Side-chain swaps in a nanobody designed against a DUF2262 domain-containing protein

The target is a DUF2262 domain-containing protein from an unclassified Clostridium.

Target sequence: MLNDLKYFADNTWNQALNIDNKIVEITIQGTKEAPAELYLHLAEKVISDVDNYLYKAQKQLDTWNLAQSCTPQISSFYFGDYGYGNGKDMNGGFTVSFSDSDQHTMHTVKFDMHNIPIGYEMWFA

Starting nanobody, numbered sequentially along the chain: QVQLQESGGGLVQPGGSLRLSCAASGTIVSRTILGWYRQAPGKERELVASILISGPTAYAESVEGRFTISRDNVKNTLYLQMNSLKPEDTAMYYCRDEVTESWGQGTQVTVSS

The two are predicted to dock like this:
Amino acid sequence: MLNDLKYFADNTWNQALNIDNKIVEITIQGTKEAPAELYLHLAEKVISDVDNYLYKAQKQLDTWNLAQSCTPQISSFYFGDYGYGNGKDMNGGFTVSFSDSDQHTMHTVKFDMHNIPIGYEMWFA
Amino acid sequence: QVQLQESGGGLVQPGGSLRLSCAASGTIVSRTILGWYRQAPGKERELVASILISGPTAYAESVEGRFTISRDNVKNTLYLQMNSLKPEDTAMYYCRDEVTESWGQGTQVTVSS
């Protein structure tokens, strides 16, 4: 499924897919030579069940009483350690990001290696 | 059908600046992965800058710090701000929608004294 990954930047690899009329952007941590095997396997597992994780992400925002959005037609998944630029505390797993209807604000739900949502971040594009 | 129309190229002196525009139709610039590529005569097309749906940007080493990719959702337009231009930046510049694999027609940038 992830057969067209291309190096992007900062030791990450990127591909976009169209799954059931949804655009899914996928970024995977690795080295300049290849995506990390751990995160590639996690990505293949999660992306094969993408609707489930989109649902979990939106439900978790509702549970935390945070910003709500419609079921996204476009989403972005990052598989790797988050907090990389800081270097202090790194969690492994993946994040799911999707934008508001105005396309200015991104909402990110963070999942650990056991696919448990553990965090939230908002940022501007 | 996705259509991409570049503009803003031209002749400029070394050290000068240009802003390239890529007007899009049939796709929404904030809902796709976009890139600027360039091709100098006799060379292969190379990626210059890209912007992911989620917002992160990346640049070729040769242009980092001098070029900035951005998009304007209201105008549905992708931009490339090019500062501190050098003769080696001379090329045909193309925008690309990475999801649909659609290309624009290109706009020529020439940096010459």
């Amino acid at each position: 499924m992830l057969n067209d990954l291309k190096y992007f930047a900062d030791n990450t690899w990127n591909q976009a897919l169209n799954i059931d009329n949804k655009i899914v952007e996928i970024t995977i941590q690795g080295t300049k030579e290849a995506p990390a095997e751990l995160y590639l396997h996690l990505a293949e597992k999660v992306i094969s069940d993408v609707d489930n994780y989109l649902y979990k992400a939106q439900k978790q925002l509702d549970t935390w009483n945070l910003a709500q959005s419609c079921t996204p037609q476009i989403s972005s998944f990052y598989f790797g350690d988050y907090g990389y630029g800081n270097g202090k505390d790194m969690n492994g797993g993946f994040t799911v990001s999707f934008s508001d209807s105005d396309q200015h604000t991104m909402h990110t739900v963070k999942f650990d290696m056991h696919n448990i949502p553990i965090g939230y971040e908002m940022w501007f594009a | 059908q996705v259509q991409l129309q570049e503009s803003g190229g031209g002749l400029v002196q070394p050290g000068g600046s240009l802003r390239l525009s890529c007007a899009a139709s049939g796709t929404i610039v904030s809902r796709t992965i976009l890139g600027w590529y360039r091709q100098a005569p006799g060379k292969e097309r190379e990626l210059v800058a890209s912007i992911l749906i989620s917002g992160p940007t990346a640049y070729a080493e040769s242009v980092e710090g001098r070029f900035t990719i951005s998009r304007d959702n209201v105008k549905n337009t992708l931009y490339l701000q090019m500062n501190s231009l050098k003769p080696e930046d001379t090329a045909m510049y193309y925008c690309r929608d990475e999801v649909t694999e659609s290309w624009g027609q290109g706009t020529q940038v020439t940096v010459s004294s």

All structures and effects on binding described here are computed, not measured.

The first design swaps glycine 55 to arginine in CDR2 and arginine 96 to proline in CDR3. Neither original residue makes steady contact with the target. The design ranks far worse than its parent, the starting nanobody, and has no reliable binding pose. Lost contacts cannot explain this, but replacing a flexible glycine or introducing a rigid proline may distort the loops.

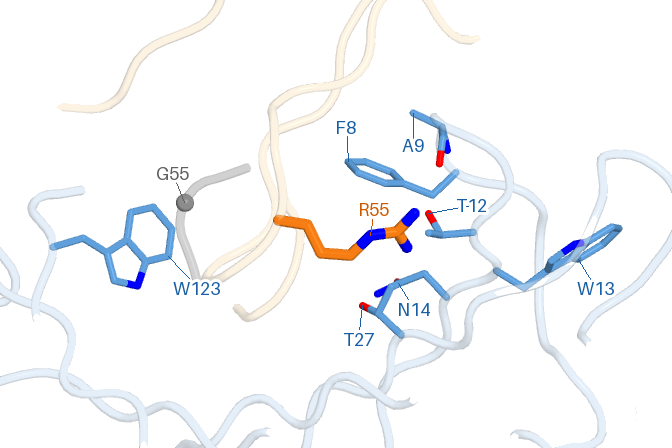
Glycine 55 to arginine, laid onto the parent's pose near target Phe8, Asn14 and Trp123, with the old side chain gray, the new one orange and target residues blue. In every panel, a dashed line is a polar contact in that particular model; only those that persist from model to model count as bonds in the text.

The same two non-contacting positions are next changed from glycine 55 to serine and arginine 96 to asparagine. Predicted binding is reduced, and the pose is uncertain. Both designs remove Gly55, so CDR2 may need its backbone freedom, although position 96 could also contribute.

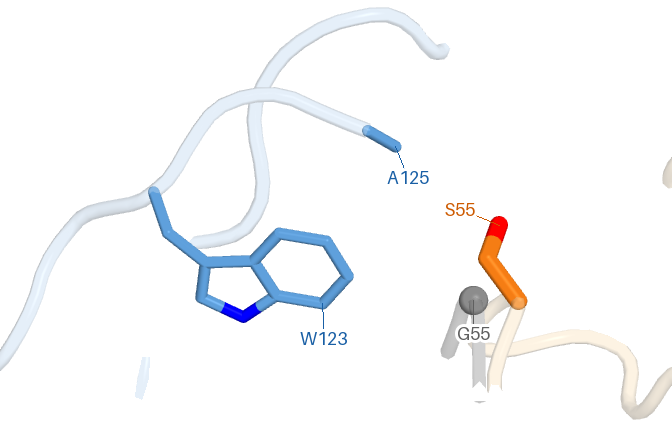
Glycine 55 to serine, with target Trp123 and Ala125.

Two CDR2 swaps follow, serine 50 to isoleucine and leucine 52 to isoleucine. Ser50 only grazes target Phe8, whereas Leu52 packs against target Phe8, Asn14 and Glu25. The pair is predicted to be strongly deleterious, leaving no dependable pose. Isoleucine branches closer to the backbone than leucine and may fit poorly among those target residues.

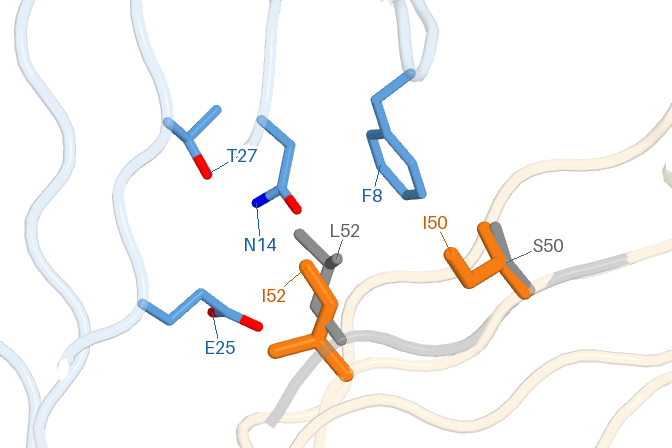
Leucine 52 to isoleucine and serine 50 to isoleucine, laid onto the parent's pose with target Phe8, Asn14 and Glu25.

Another design changes isoleucine 53 to arginine and serine 54 to phenylalanine. Ile53 lies against target Glu25 and Ile74, and both its backbone and Ser54 hydrogen-bond to that glutamate. The design comes out far behind in the prediction and cannot be placed with confidence. Phenylalanine has no hydroxyl to offer the carboxylate, and the larger side chains may crowd the loop.

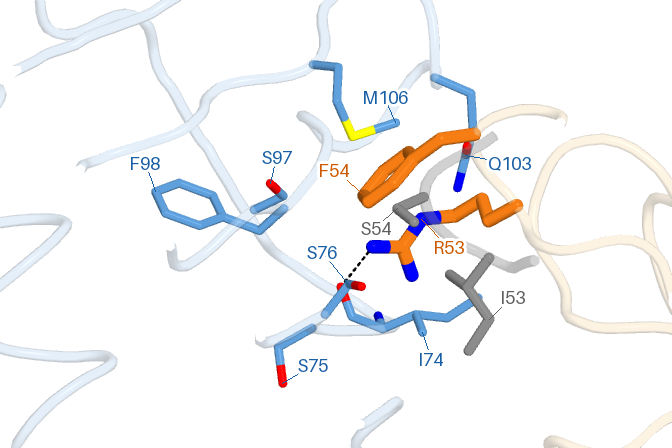
Isoleucine 53 to arginine and serine 54 to phenylalanine, with target Ile74, Ser76 and Gln103.

Isoleucine 33 to lysine, in CDR1, is combined with leucine 52 to tyrosine. Both original residues rest on target Glu25, and Leu52 also meets target Phe8 and Asn14. The swaps are expected to reduce affinity sharply, and no clear pose emerges. Lysine could in principle pair with the glutamate, but it may be too long here, or tyrosine too bulky.

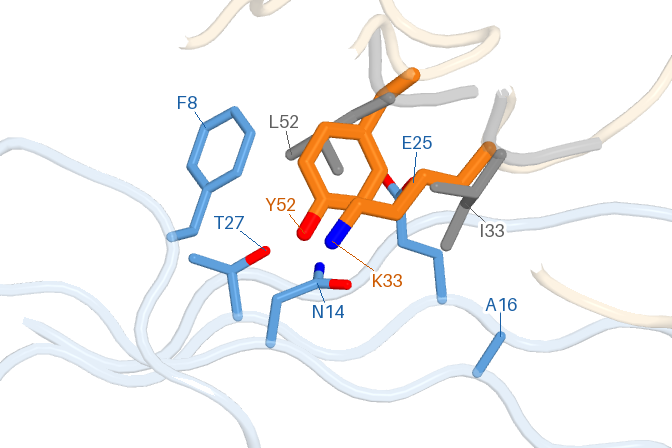
Leucine 52 to tyrosine and isoleucine 33 to lysine, laid onto the parent's pose with target Phe8, Asn14 and Glu25.

The next design carries serine 30 to glutamine and proline 56 to phenylalanine. Ser30 hydrogen-bonds to target Gln103, and Pro56 sits against target Phe8. It ranks worse, with an unresolved binding mode. Glutamine may overreach the serine's partner, and losing proline may loosen the CDR2 turn.

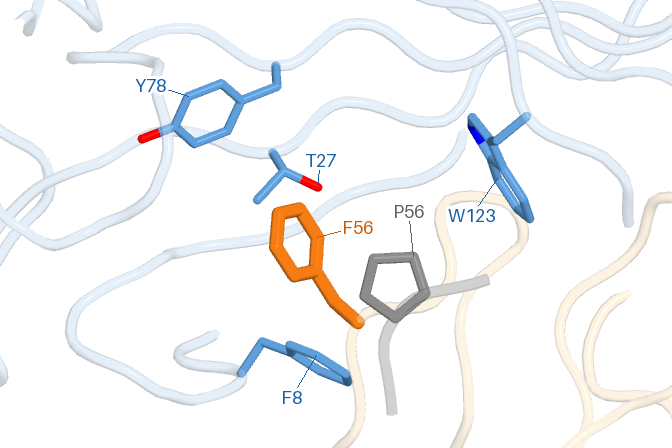
Proline 56 to phenylalanine, with target Phe8, Tyr78 and Trp123.

Alanine 58 to serine is then paired with valine 99 to isoleucine. Ala58 packs against target Phe8, while Val99 only brushes target Ala16 and Ile23. Predicted binding is improved, and this design becomes the parent. Ser58 keeps the packing and adds a hydrogen bond to the backbone of target Phe8, and Ile99 settles against target Ile23. Each small extension plausibly helps, though their contributions are not separated.

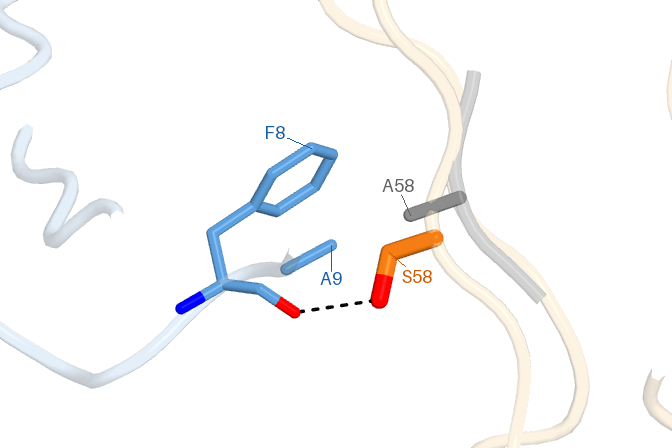
Alanine 58 to serine, with target Phe8 and Ala9.

On this parent, proline 56 to lysine accompanies isoleucine 99 to valine. Pro56 now touches target Phe8 only lightly, and Ile99 packs on target Ile23. The design ranks far worse and lacks a credible pose. Because the starting nanobody has a defined pose with Val99, the loss of proline is the likelier cause, again perhaps through loop shape.

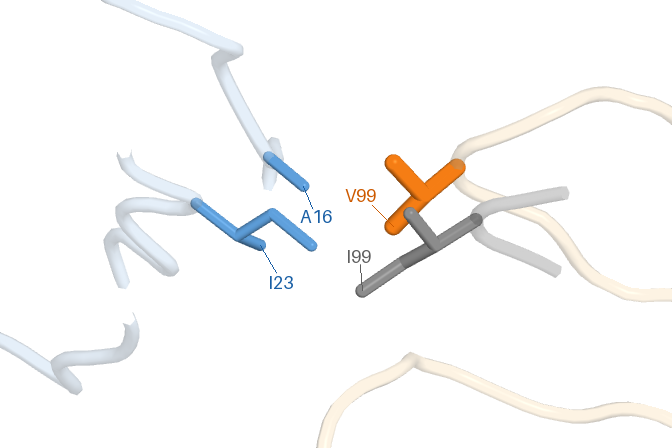
Isoleucine 99 to valine, with target Ala16 and Ile23.

A further design swaps arginine 31 to glutamine and serine 58 to glycine. Arg31 lies on target Ile74 and hydrogen-bonds to the backbone of target Asp100, while Ser58 packs and bonds with target Phe8. The combination is predicted to be deleterious. Gln31 retains the packing but not the hydrogen bond, and Gly58 only skims target Phe8 and Ala9. Binder Asn73 also loses a hydrogen bond to the backbone of target Gln103. These losses together probably account for the decline.

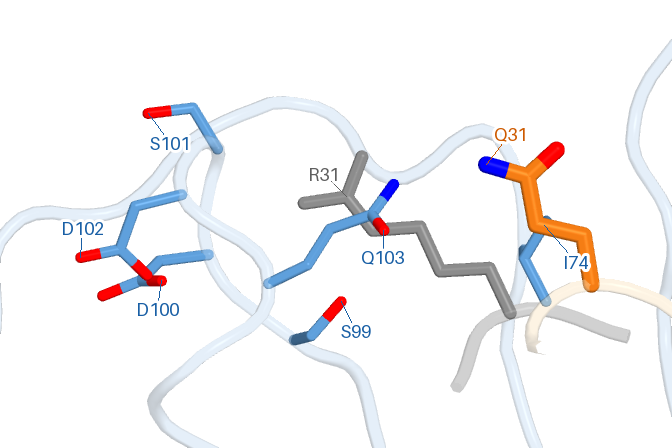
Arginine 31 to glutamine, with target Ile74, Asp100 and Gln103.

Arginine 31 to serine is tried with leucine 52 to lysine, altering the residue that meets target Ile74 and Asp100 and the one set among target Phe8, Asn14 and Glu25. Predicted binding is greatly reduced, and the pose is indeterminate. Serine probably falls short of the arginine's partners, and lysine puts a charge in a hydrophobic contact. Every replacement of Leu52 fares badly, though always alongside another swap.

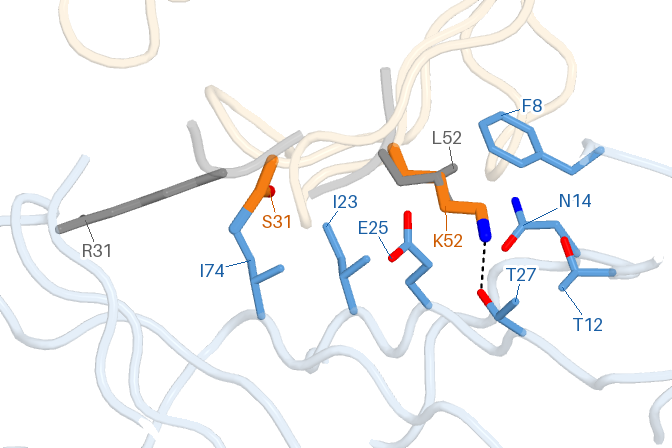
Leucine 52 to lysine and arginine 31 to serine, with target Phe8, Asn14, Glu25 and Ile74.

Neighboring CDR2 positions are changed together, threonine 57 to lysine and serine 58 to threonine. Thr57 makes marginal contact with target Phe8 and Ala9, and Ser58 bonds to the backbone of that phenylalanine. The design falls far behind in the prediction, without a trustworthy pose. Threonine keeps a hydroxyl, but its extra methyl may not fit, and Lys57 may equally be responsible.

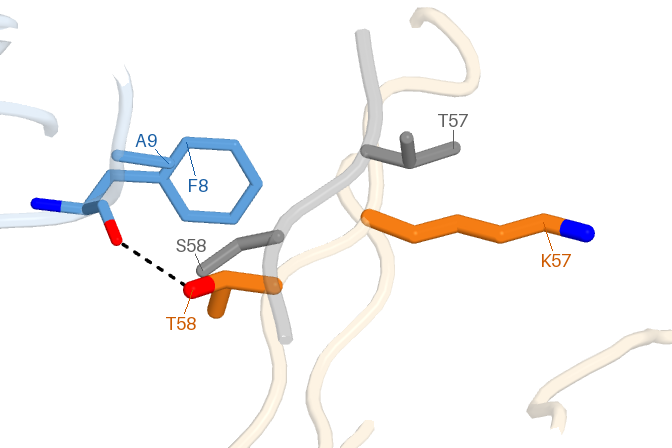
Serine 58 to threonine and threonine 57 to lysine, with target Phe8 and Ala9.

Serine 54 to alanine comes with threonine 57 to arginine. Ser54 hydrogen-bonds to target Glu25 through both side chain and backbone, while Thr57 sits at the fringe of target Phe8 and Ala9. A large loss of affinity is expected, and the binder finds no convincing placement. Removing the hydroxyl that engages the glutamate is a plausible cause, as is a long, charged residue at position 57.

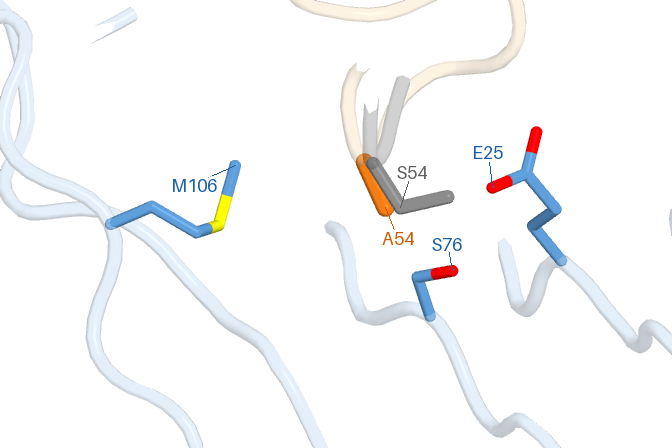
Serine 54 to alanine, with target Glu25, Ser76 and Met106.

The following design swaps isoleucine 33 to valine and serine 58 to phenylalanine. In this parent Ile33 only grazes target Asn14, Ala16 and Glu25, and Ser58 holds target Phe8. It ranks far worse, and its pose is unreliable. Phenylalanine cannot make the serine's hydrogen bond and is probably too large so near the target backbone.

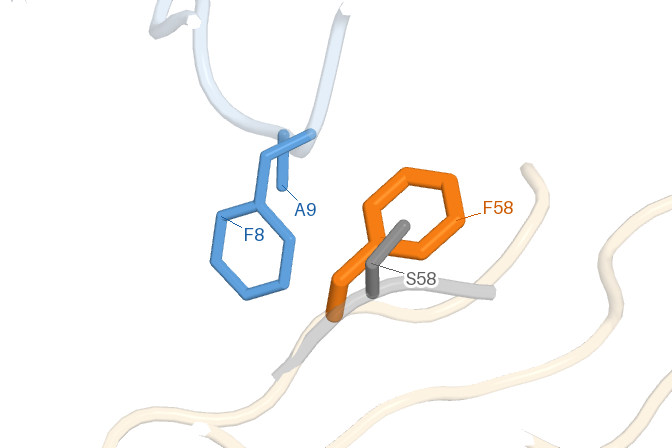
Serine 58 to phenylalanine, with target Phe8 and Ala9.

Isoleucine 33 to asparagine is next joined with serine 50 to tryptophan. Both old residues make only glancing contact, Ile33 with target Asn14, Ala16 and Glu25, and Ser50 with target Phe8. The pair is predicted to be beneficial and is carried forward. Asn33 hydrogen-bonds to target Asn14, and Trp50 spreads across target Lys6, Phe8 and Asn14, likely filling space that serine leaves empty. The pose also shifts. Binder Arg31 gains a hydrogen bond to target Gln73, and binder Glu98 forms a salt bridge with target Lys6, although binder Arg96 now lies near that same positive charge. Target Glu25 loses its packing with binder Leu52 and its bonds to the backbone of binder Ile53 and Ser54.

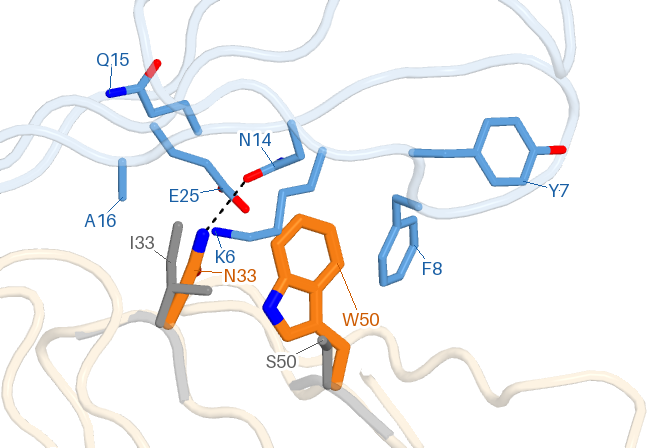
Isoleucine 33 to asparagine and serine 50 to tryptophan, with the old binder laid onto the new pose beside target Lys6, Phe8 and Asn14.

Two CDR3 swaps are made on the new parent, arginine 96 to glutamate and glutamate 101 to aspartate. Each old residue sits near a like charge, Arg96 by target Lys6 and Glu101 by target Asp4. The design ranks better and becomes the parent. Glu96 only brushes the lysine and Asp101 makes no steady contact, so the gain probably reflects relief of repulsion. The backbone bonds from binder Ile53 and Ser54 to target Glu25 return. Binder Glu98 trades its salt bridge for a hydrogen bond to the backbone of target Ala16, and binder Arg31 releases target Gln73.

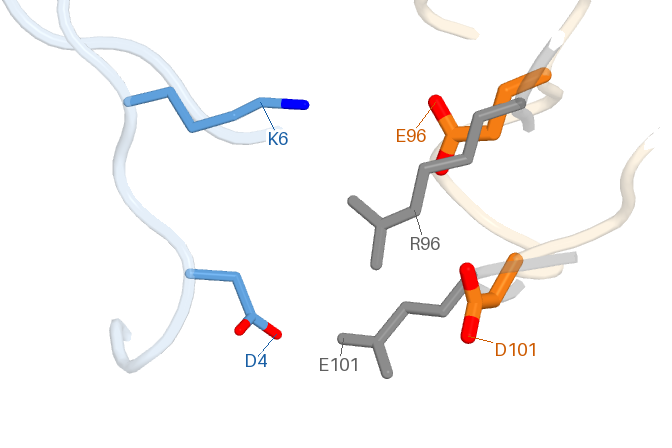
Arginine 96 to glutamate and glutamate 101 to aspartate, with target Asp4 and Lys6.

Threonine 57 to aspartate is then combined with isoleucine 99 to arginine. Thr57 scarcely reaches target Phe8, whereas Ile99 packs against target Ala16, Leu17 and Ile23. Predicted binding is much reduced, and no pose is well supported. Arginine likely suits this hydrophobic patch poorly, and position 57 may tolerate neither sign of charge.

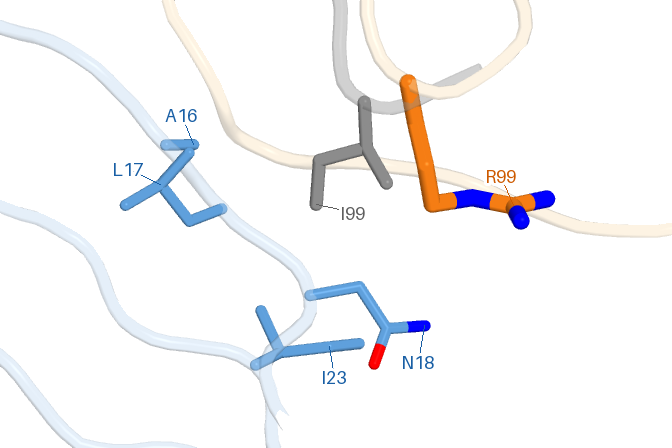
Isoleucine 99 to arginine, laid onto the parent's pose with target Ala16, Leu17 and Ile23.

The best design overall retains Asn33, Trp50, Ser58, Glu96, Ile99 and Asp101. It ranks far better than the starting nanobody, and its interface is predicted with confidence.

Final sequence: QVQLQESGGGLVQPGGSLRLSCAASGTIVSRTNLGWYRQAPGKERELVAWILISGPTSYAESVEGRFTISRDNVKNTLYLQMNSLKPEDTAMYYCEDEITDSWGQGTQVTVSS

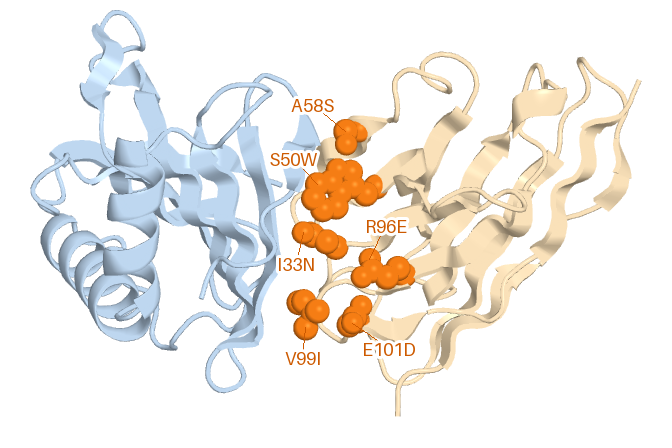
The whole final complex, with the target pale blue, the binder pale orange and side chains that differ from the start as orange spheres.

The predictions favor a binder that covers the target's exposed strands, chiefly with CDR2. Target Phe8 takes packing from a broad aromatic at binder position 50, leucine at 52 and proline at 56, plus a backbone hydrogen bond from a small serine at 58. Target Glu25 is held by the backbone of binder Ile53 and Ser54 and by the Ser54 hydroxyl. A short amide at binder position 33 pairs with target Asn14, and isoleucine at 99 covers target Ala16, Leu17 and Ile23. Around the edges, binder Arg31 lies on target Ile23 and Ile74, framework Tyr37 hydrogen-bonds to target Lys6, and binder Glu98 bonds to the backbone of target Ala16.

The predictions disfavor like charges near target Lys6 and Asp4, charged residues at binder positions 52, 57 and 99, anything larger than serine at 58, and replacement of Leu52, Ser54, Gly55 or Pro56. Since every design changes two residues, these preferences are inferences from pairs. Overall, the predictions favor preserving the CDR2 turn, filling out weak contacts beside it and removing charge repulsion.